Q: How does a small protein grip a surface that mixes charged side chains with aromatic and aliphatic ones? The site is on a class I SAM-dependent methyltransferase from Sessilibacter corallicola, and the binder is a 64-residue minibinder.

Target sequence: MNTSSHNLCPLCGEATVFFQEDKKRRYFLCHNCSLVHVPAEYQLSNEHEKEEYDKHENSFEDDGYRQFLSRMLTPVLGVISDHSVGMDFGCGPAPVLASMFRDYGHDVSIYDKYYFSDESVFDKKYDFVVTTEVIEHLADPWHQLLKIKRCIKPNGILGVMTKRWLSAERFRGWHYKNDPTHIVFFHEQTFRYLANQWQVNVEFIGSDVVLFKGMNTDTGDE

Starting binder: MTLEEKMEEVRQKLRENVFSSPEAKEEAERMFSEFLEKRKKGDYYDYQLMDMADDILDYIEENR

Computed backbone of the complex, before any changes:
Amino acid sequence: MNTSSHNLCPLCGEATVFFQEDKKRRYFLCHNCSLVHVPAEYQLSNEHEKEEYDKHENSFEDDGYRQFLSRMLTPVLGVISDHSVGMDFGCGPAPVLASMFRDYGHDVSIYDKYYFSDESVFDKKYDFVVTTEVIEHLADPWHQLLKIKRCIKPNGILGVMTKRWLSAERFRGWHYKNDPTHIVFFHEQTFRYLANQWQVNVEFIGSDVVLFKGMNTDTGDE
Amino acid sequence: MTLEEKMEEVRQKLRENVFSSPEAKEEAERMFSEFLEKRKKGDYYDYQLMDMADDILDYIEENR
Repeated sequence: MNTSSHNLCPLCGEATVFFQEDKKRRYFLCHNCSLVHVPAEYQLSNEHEKEEYDKHENSFEDDGYRQFLSRMLTPVLGVISDHSVGMDFGCGPAPVLASMFRDYGHDVSIYDKYYFSDESVFDKKYDFVVTTEVIEHLADPWHQLLKIKRCIKPNGILGVMTKRWLSAERFRGWHYKNDPTHIVFFHEQTFRYLANQWQVNVEFIGSDVVLFKGMNTDTGDE
Repeated sequence: MTLEEKMEEVRQKLRENVFSSPEAKEEAERMFSEFLEKRKKGDYYDYQLMDMADDILDYIEENR
């Protein structure tokens, strides 16, 4: 069997198997962590990816987008202290979620690889980090998620918003897989795998929000 | 799959009544009613409505 690098899970490194294909792309499943990924040959260039992002941004209305972001805002507000320090990872060109947290008195740094790319934000430690509609775009999700985790204080919070695939049958008709910039698809078991690796608690809220709680820094091998 | 096709799939699943409990059916119906109201209001783009329809289909699948 061909053992090219696109056959390895970009999160856990184990071998993957063919899962499905549609008219445009092929999808591979990791039986270890349940991540589904799209091989590199189907992934967009940075220029084309940014073009797709610009389309999505132009499609959002302020009220609808704020309501969407409230699905993350509300549960995080329920677990963080007043005047917490946070980061919005992958904030896009208009950092609306960061602004919403700031309206509640929190100090929120912003980062986006295209629009706000100052890497010094990763030199700080945060009470919370939120990332919405980001992790499905990551070609190297393990490295990026680890980079985020390392910025979180002991007992800090990581909030992730991304749709989760449910079953092979539902995946076949799932709109979320049709976005050409979506290249990794998380399952509930994928987030439980991460929680086990990090020895933290995980809570699932609705269909697309995950909170990791009880972060610690005693992994030792940073 | 078009939005109209997804809406018809939801209607069909609700008619089939294969839910694990009456409460699960009631919640799926509430989700679909809310979806229809948001679609009628016109404040949402097609991809947002598609995501909502998929959420309903996922809920139904989980509660068979």

A: It has to balance pairing charges against burying nonpolar surface. At the start, most contacts come from its third helix, where D54 and D58 form salt bridges with target R170, and D55 with target K163. Every structure here is a model, and every effect on binding is a computational judgment of that modelled interface, not a measurement.

Q: I need a binder at least as good as the starting design, our first incumbent. Does the candidate with Y44F, Y47I, L57Y and D58L clear that bar?

A: No, it is predicted to fall far short. No reliable binding mode emerges. D58L removes a salt bridge to target R170 and Y44F a hydrogen bond to target Q67, but no single substitution can be blamed.

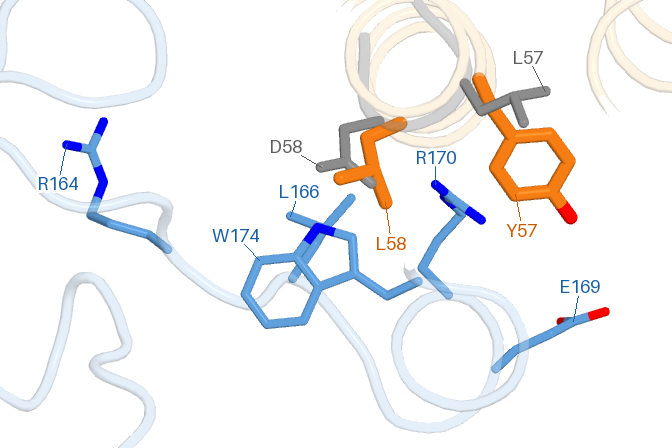
D58L and L57Y laid onto the earlier pose near target L166, R170 and W174, with old side chains gray, new ones orange and target residues blue. In every panel, a dashed line is a polar contact in that particular model; some don't hold up in repeat predictions, and the text doesn't count them.

Q: Is the D43N, E61L candidate a weaker or stronger partner?

A: Apparently neither, by prediction, so the incumbent stays. Binder loop position 43 makes no lasting contact either way. Leucine at 61 rests on target L166 and R170 as glutamate did, and removes a negative charge near target E169, to no evident benefit.

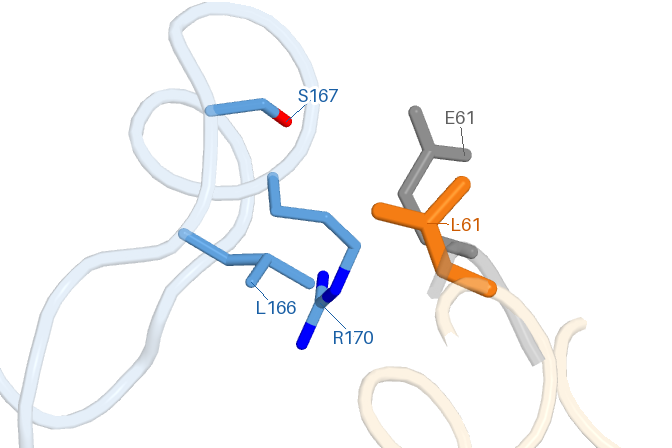
E61L beside target L166, S167 and R170.

Q: How would E61F change engagement with the target?

A: It strengthens predicted engagement greatly and becomes the incumbent. On the third helix, phenylalanine keeps the contacts with target L166 and R170 and extends them to S167 and E169. Since leucine also removed the charge, the ring's broader surface probably supplies the gain.

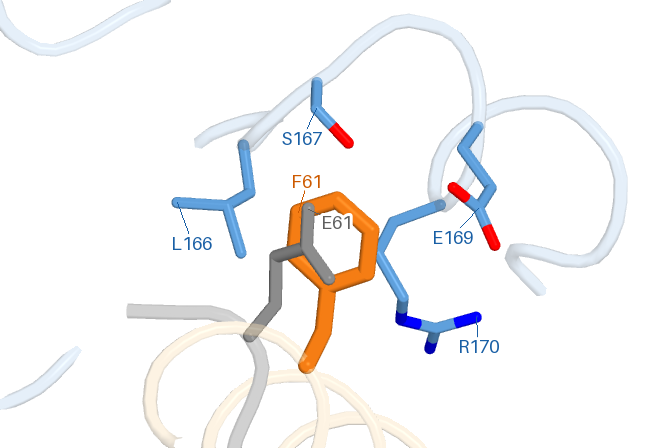
E61F with target L166, S167, E169 and R170.

Q: Does Y47L at least match the incumbent?

A: No, it falls short in the prediction and is dropped. Early in the third helix, tyrosine and leucine both merely graze target H56 and H175, so the contacts leave the loss unexplained.

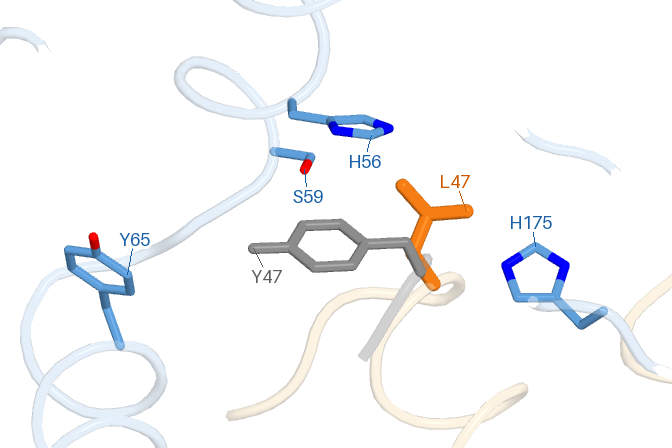
Y47L near target H56, Y65 and H175.

Q: Do D43G, F61Y, E62N and R64M make a weaker or stronger partner?

A: Much weaker, the model suggests, so the incumbent stands. Tyrosine at 61 loses touch with target L166 and S167, while R64M, in the binder's tail, gives up a salt bridge to target E169. Either could outweigh removing the repulsion between binder D43 and target D63. Position 62 keeps its contact with target L166.

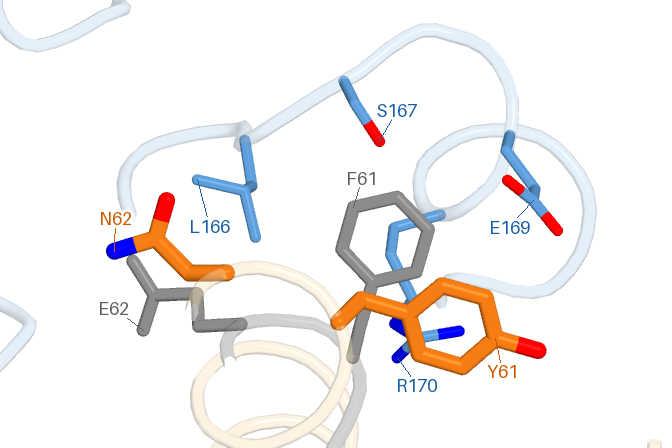
F61Y and E62N near target L166, S167, E169 and R170.

Q: What would Q48S with D51I do to engagement?

A: They weaken predicted engagement and are not kept. Both third-helix positions had only faint contacts. Serine now hydrogen-bonds to target D62 and the Y65 backbone, and isoleucine meets target F68. But the binder shifts, losing hydrogen bonds from its K6 to target G173 and its D54 to target R170, which may cancel the local gains.

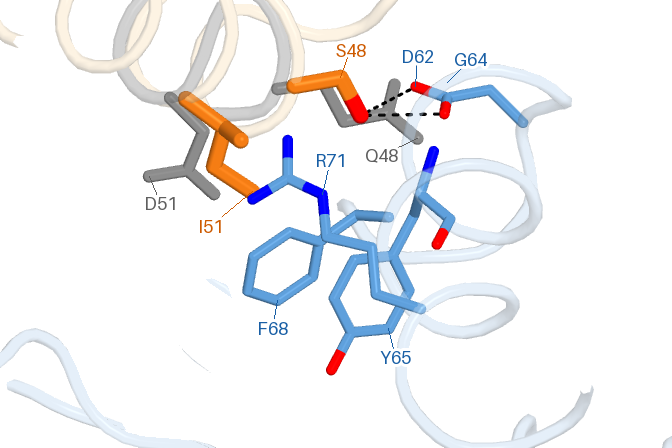
Q48S and D51I, with the old binder laid onto the new pose, near target D62, G64, Y65 and F68.

Q: Does the Y44F, M50F candidate reach the incumbent's level?

A: Yes, it is predicted to surpass it, and both substitutions carry forward. Loop residue F44 trades a hydrogen bond to target Q67 for packing against it, still touching G64. F50 lies against target H175 as methionine did, perhaps with a better ring-to-ring fit. Binder Q48 also gains a hydrogen bond to the target G64 backbone. The credit is shared.

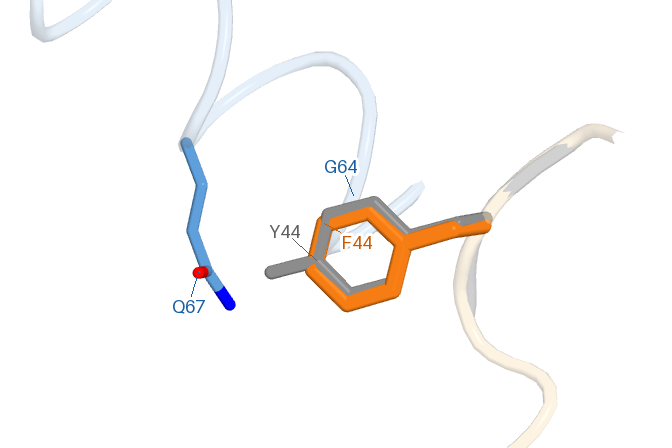
Y44F beside target G64 and Q67.

Q: Is the candidate with Y45W, Q48R, F50W and D58F weaker or stronger?

A: Far weaker, by computation, and it is discarded. The model cannot place it with confidence. Every new side chain is bulkier, and D58F removes the charge that paired with target R170, so crowding and lost attraction are both plausible.

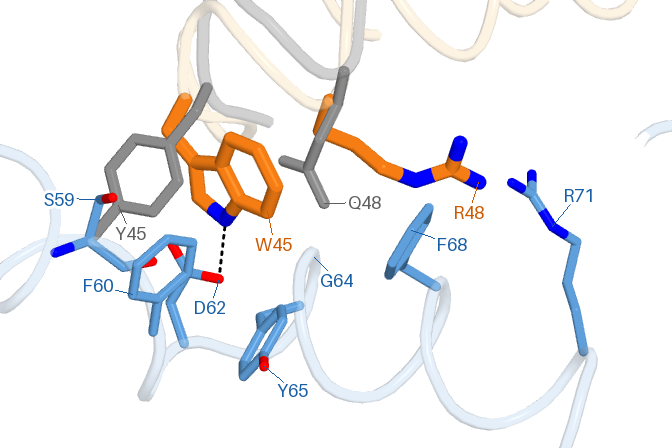
Y45W and Q48R near target F60, D62, G64, Y65 and F68.

Q: How would Q48L with D51Y alter engagement?

A: They strengthen it in the model, giving a new incumbent. L48 exchanges glutamine's hydrogen bond for nonpolar contact with target Y65 and F68. D51 only leaned on target K163, whereas Y51 also reaches F68 and Y176 and hydrogen-bonds to D208. A ring with a polar tip seems suited to this mixed patch. Binder Y47 gains contacts with target E133 and H182 too.

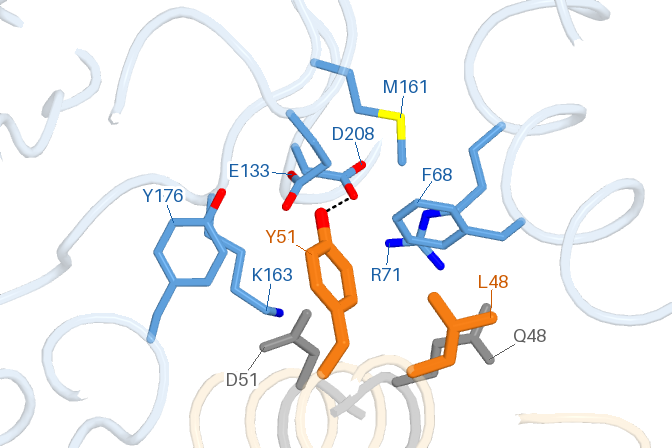
D51Y and Q48L with target F68, K163, Y176 and D208.

Q: Does D55I with R64E hold up against the incumbent?

A: No, it is predicted to fall well below, and is set aside. No dependable pose remains. Isoleucine cannot replace D55's salt bridges to target R71 and K163 or its hydrogen bond to S207. R64E turns a partner of target E169 into a like charge. Both plausibly hurt.

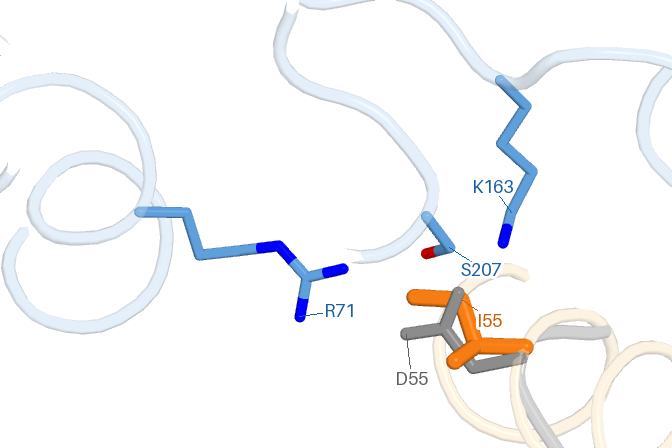
D55I laid onto the earlier pose beside target R71, K163 and S207.

Q: Do L48I and D58Q give a weaker or stronger partner?

A: Much weaker, it appears from the prediction, so neither is kept. I48 still meets target Y65 and F68. Q58 retains contact with target L166 but loses the R170 salt bridge and W174 hydrogen bond, suggesting that a neutral amide cannot stand in for this carboxylate. Binder Y47 also lets go of target E133 and H182.

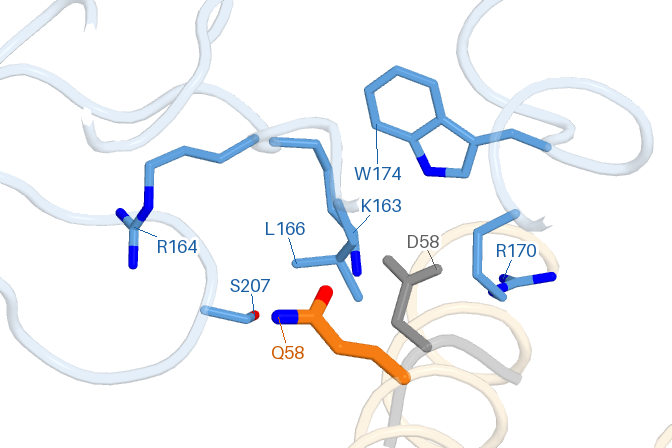
D58Q near target L166, R170 and W174.

Q: How would K38L, D43S, Y45A and F50Y affect engagement?

A: They weaken computed engagement, and the incumbent remains. K38L, on the second helix, removes a hydrogen bond to target Q67, and alanine at 45 gives up light contact with target H56 and Y65. Positions 43 and 50 change little, though binder Y47 stops packing against target H182. Several small losses may add up.

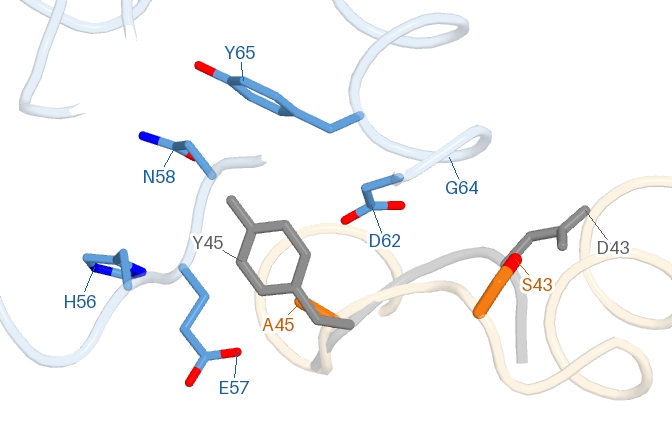
Y45A and D43S near target H56, D62, G64 and Y65.

Q: Is the L48A, Y51H candidate at least as good as the incumbent?

A: No, the prediction puts it far behind, and it is dropped. Alanine no longer reaches target Y65 or F68. Histidine keeps the hydrogen bond to target D208 but loses Y176. Filling this aromatic patch seems to matter beyond that bond alone.

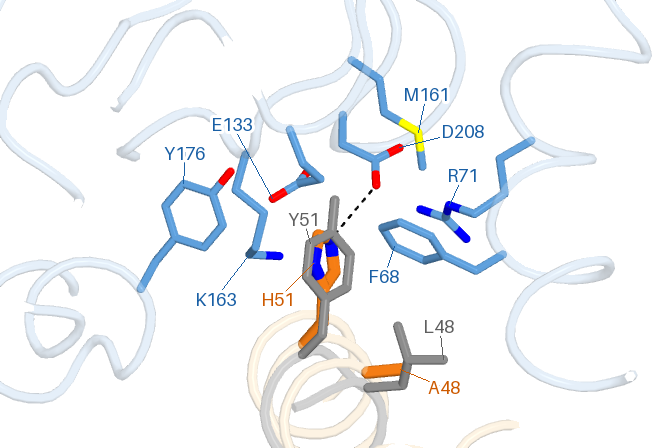
Y51H and L48A with target F68, K163, Y176 and D208.

Q: Are D43L, L48H, L57E and D58M together weaker or stronger?

A: Far weaker in the model, so the incumbent holds. L43 and H48 roughly preserve the earlier contacts. E57 gains a salt bridge to target R170, while M58 loses its own and only packs against target L166, R170 and W174. Binder D54 also loses its hydrogen bond to the target H175 backbone. Moving the charge one residue along apparently does not compensate.

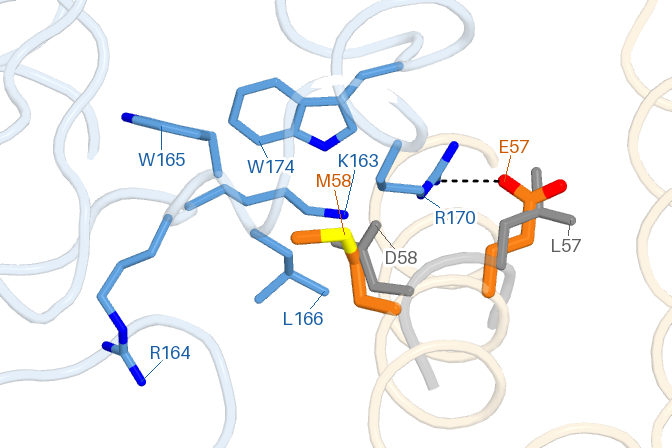
D58M and L57E near target L166, R170 and W174.

Q: What do K38R, F50L, D54L and D55L do to engagement?

A: They weaken predicted engagement sharply and are rejected. The binder finds no convincing placement. D54 had paired with target R170 and hydrogen-bonded to the backbone of H175 and Y176, and D55 had paired with target R71 and K163. Leucines can do none of this, making them the likeliest cause.

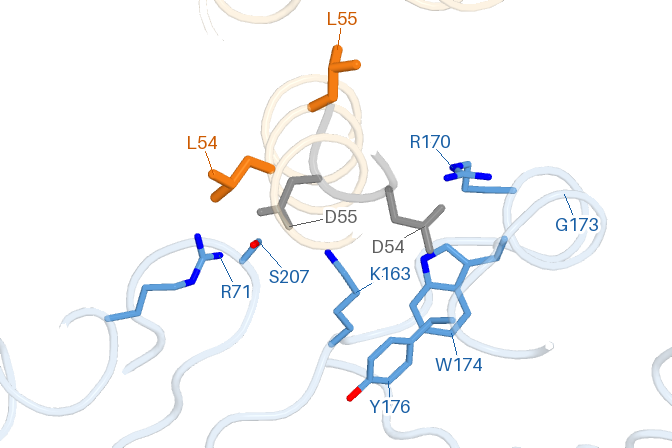
D54L and D55L laid onto the earlier pose near target R71, K163, R170 and Y176.

Q: Does D55F with E62T meet the incumbent's standard?

A: No, it is expected to bind much less well, and is not kept. F55 rests on target S207 but forfeits the salt bridges to R71 and K163, and T62 only skims target L166. A ring seems a poor trade for an acid beside those positive charges.

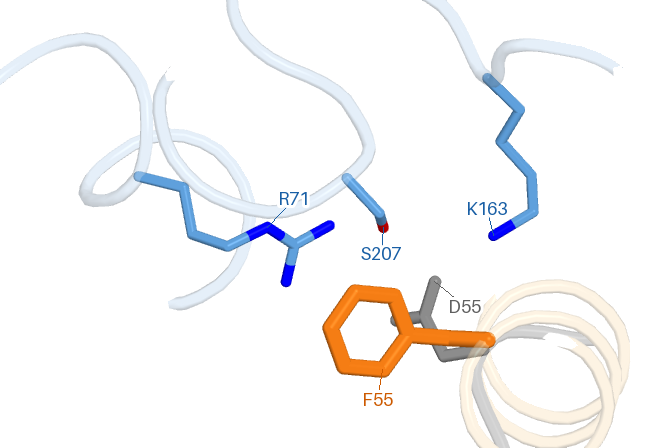
D55F beside target R71, K163 and S207.

Q: Is the candidate with K6Y, L49M, M52Y and E62I a weaker or stronger partner?

A: Stronger, by prediction, and it takes over as incumbent. On the first helix, K6 only brushed target G173 and H175. Y6 hydrogen-bonds to their backbones and to R170, and packs against H175. M49 stays clear of the target, Y52 grazes target F68 and R71, and I62 keeps contact with target L166. Y6 is the likeliest contributor, though it is not tested alone.

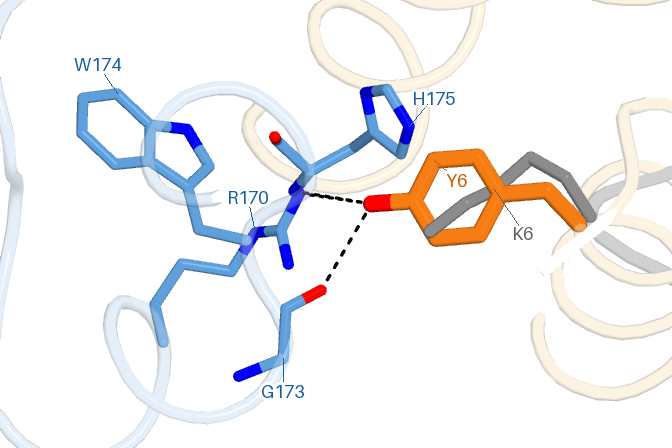
K6Y with target R170, G173 and H175.

Q: Which design comes out best overall?

A: That last incumbent, predicted to bind far better than the start, with a confidently modelled interface. It carries K6Y, Y44F, Q48L, L49M, M50F, D51Y, M52Y, E61F and E62I.

Final binder: MTLEEYMEEVRQKLRENVFSSPEAKEEAERMFSEFLEKRKKGDFYDYLMFYYADDILDYIFINR

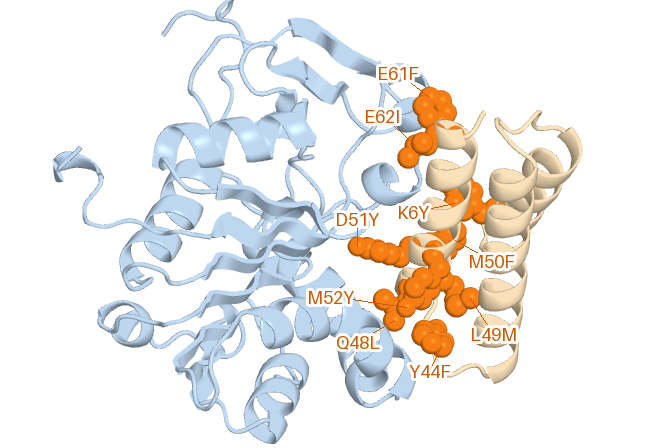
The final complex, with the target pale blue, the binder pale orange and side chains that differ from the start as orange spheres.

Q: What does this target want from a binder?

A: The predictions favor an acidic center flanked by rings and nonpolar side chains. Binder D54, D55 and D58 pair with target R71, K163 and R170. Every candidate replacing any of them fares far worse, though always alongside other substitutions.

Around them, the clearest single gain is phenylalanine at 61, over target S167, E169 and R170. Tyrosine is preferred to leucine at 47. Evidence from combined substitutions supports leucine at 48 against target Y65 and F68, tyrosine at 51 reaching target Y176 and D208, phenylalanines at 44 and 50, tyrosine at 6 beside target H175, and keeping arginine at 64 opposite target E169.

The models argue against neutralizing the central aspartates, shrinking 48 and 51 together, or adding bulk at the expense of a salt bridge.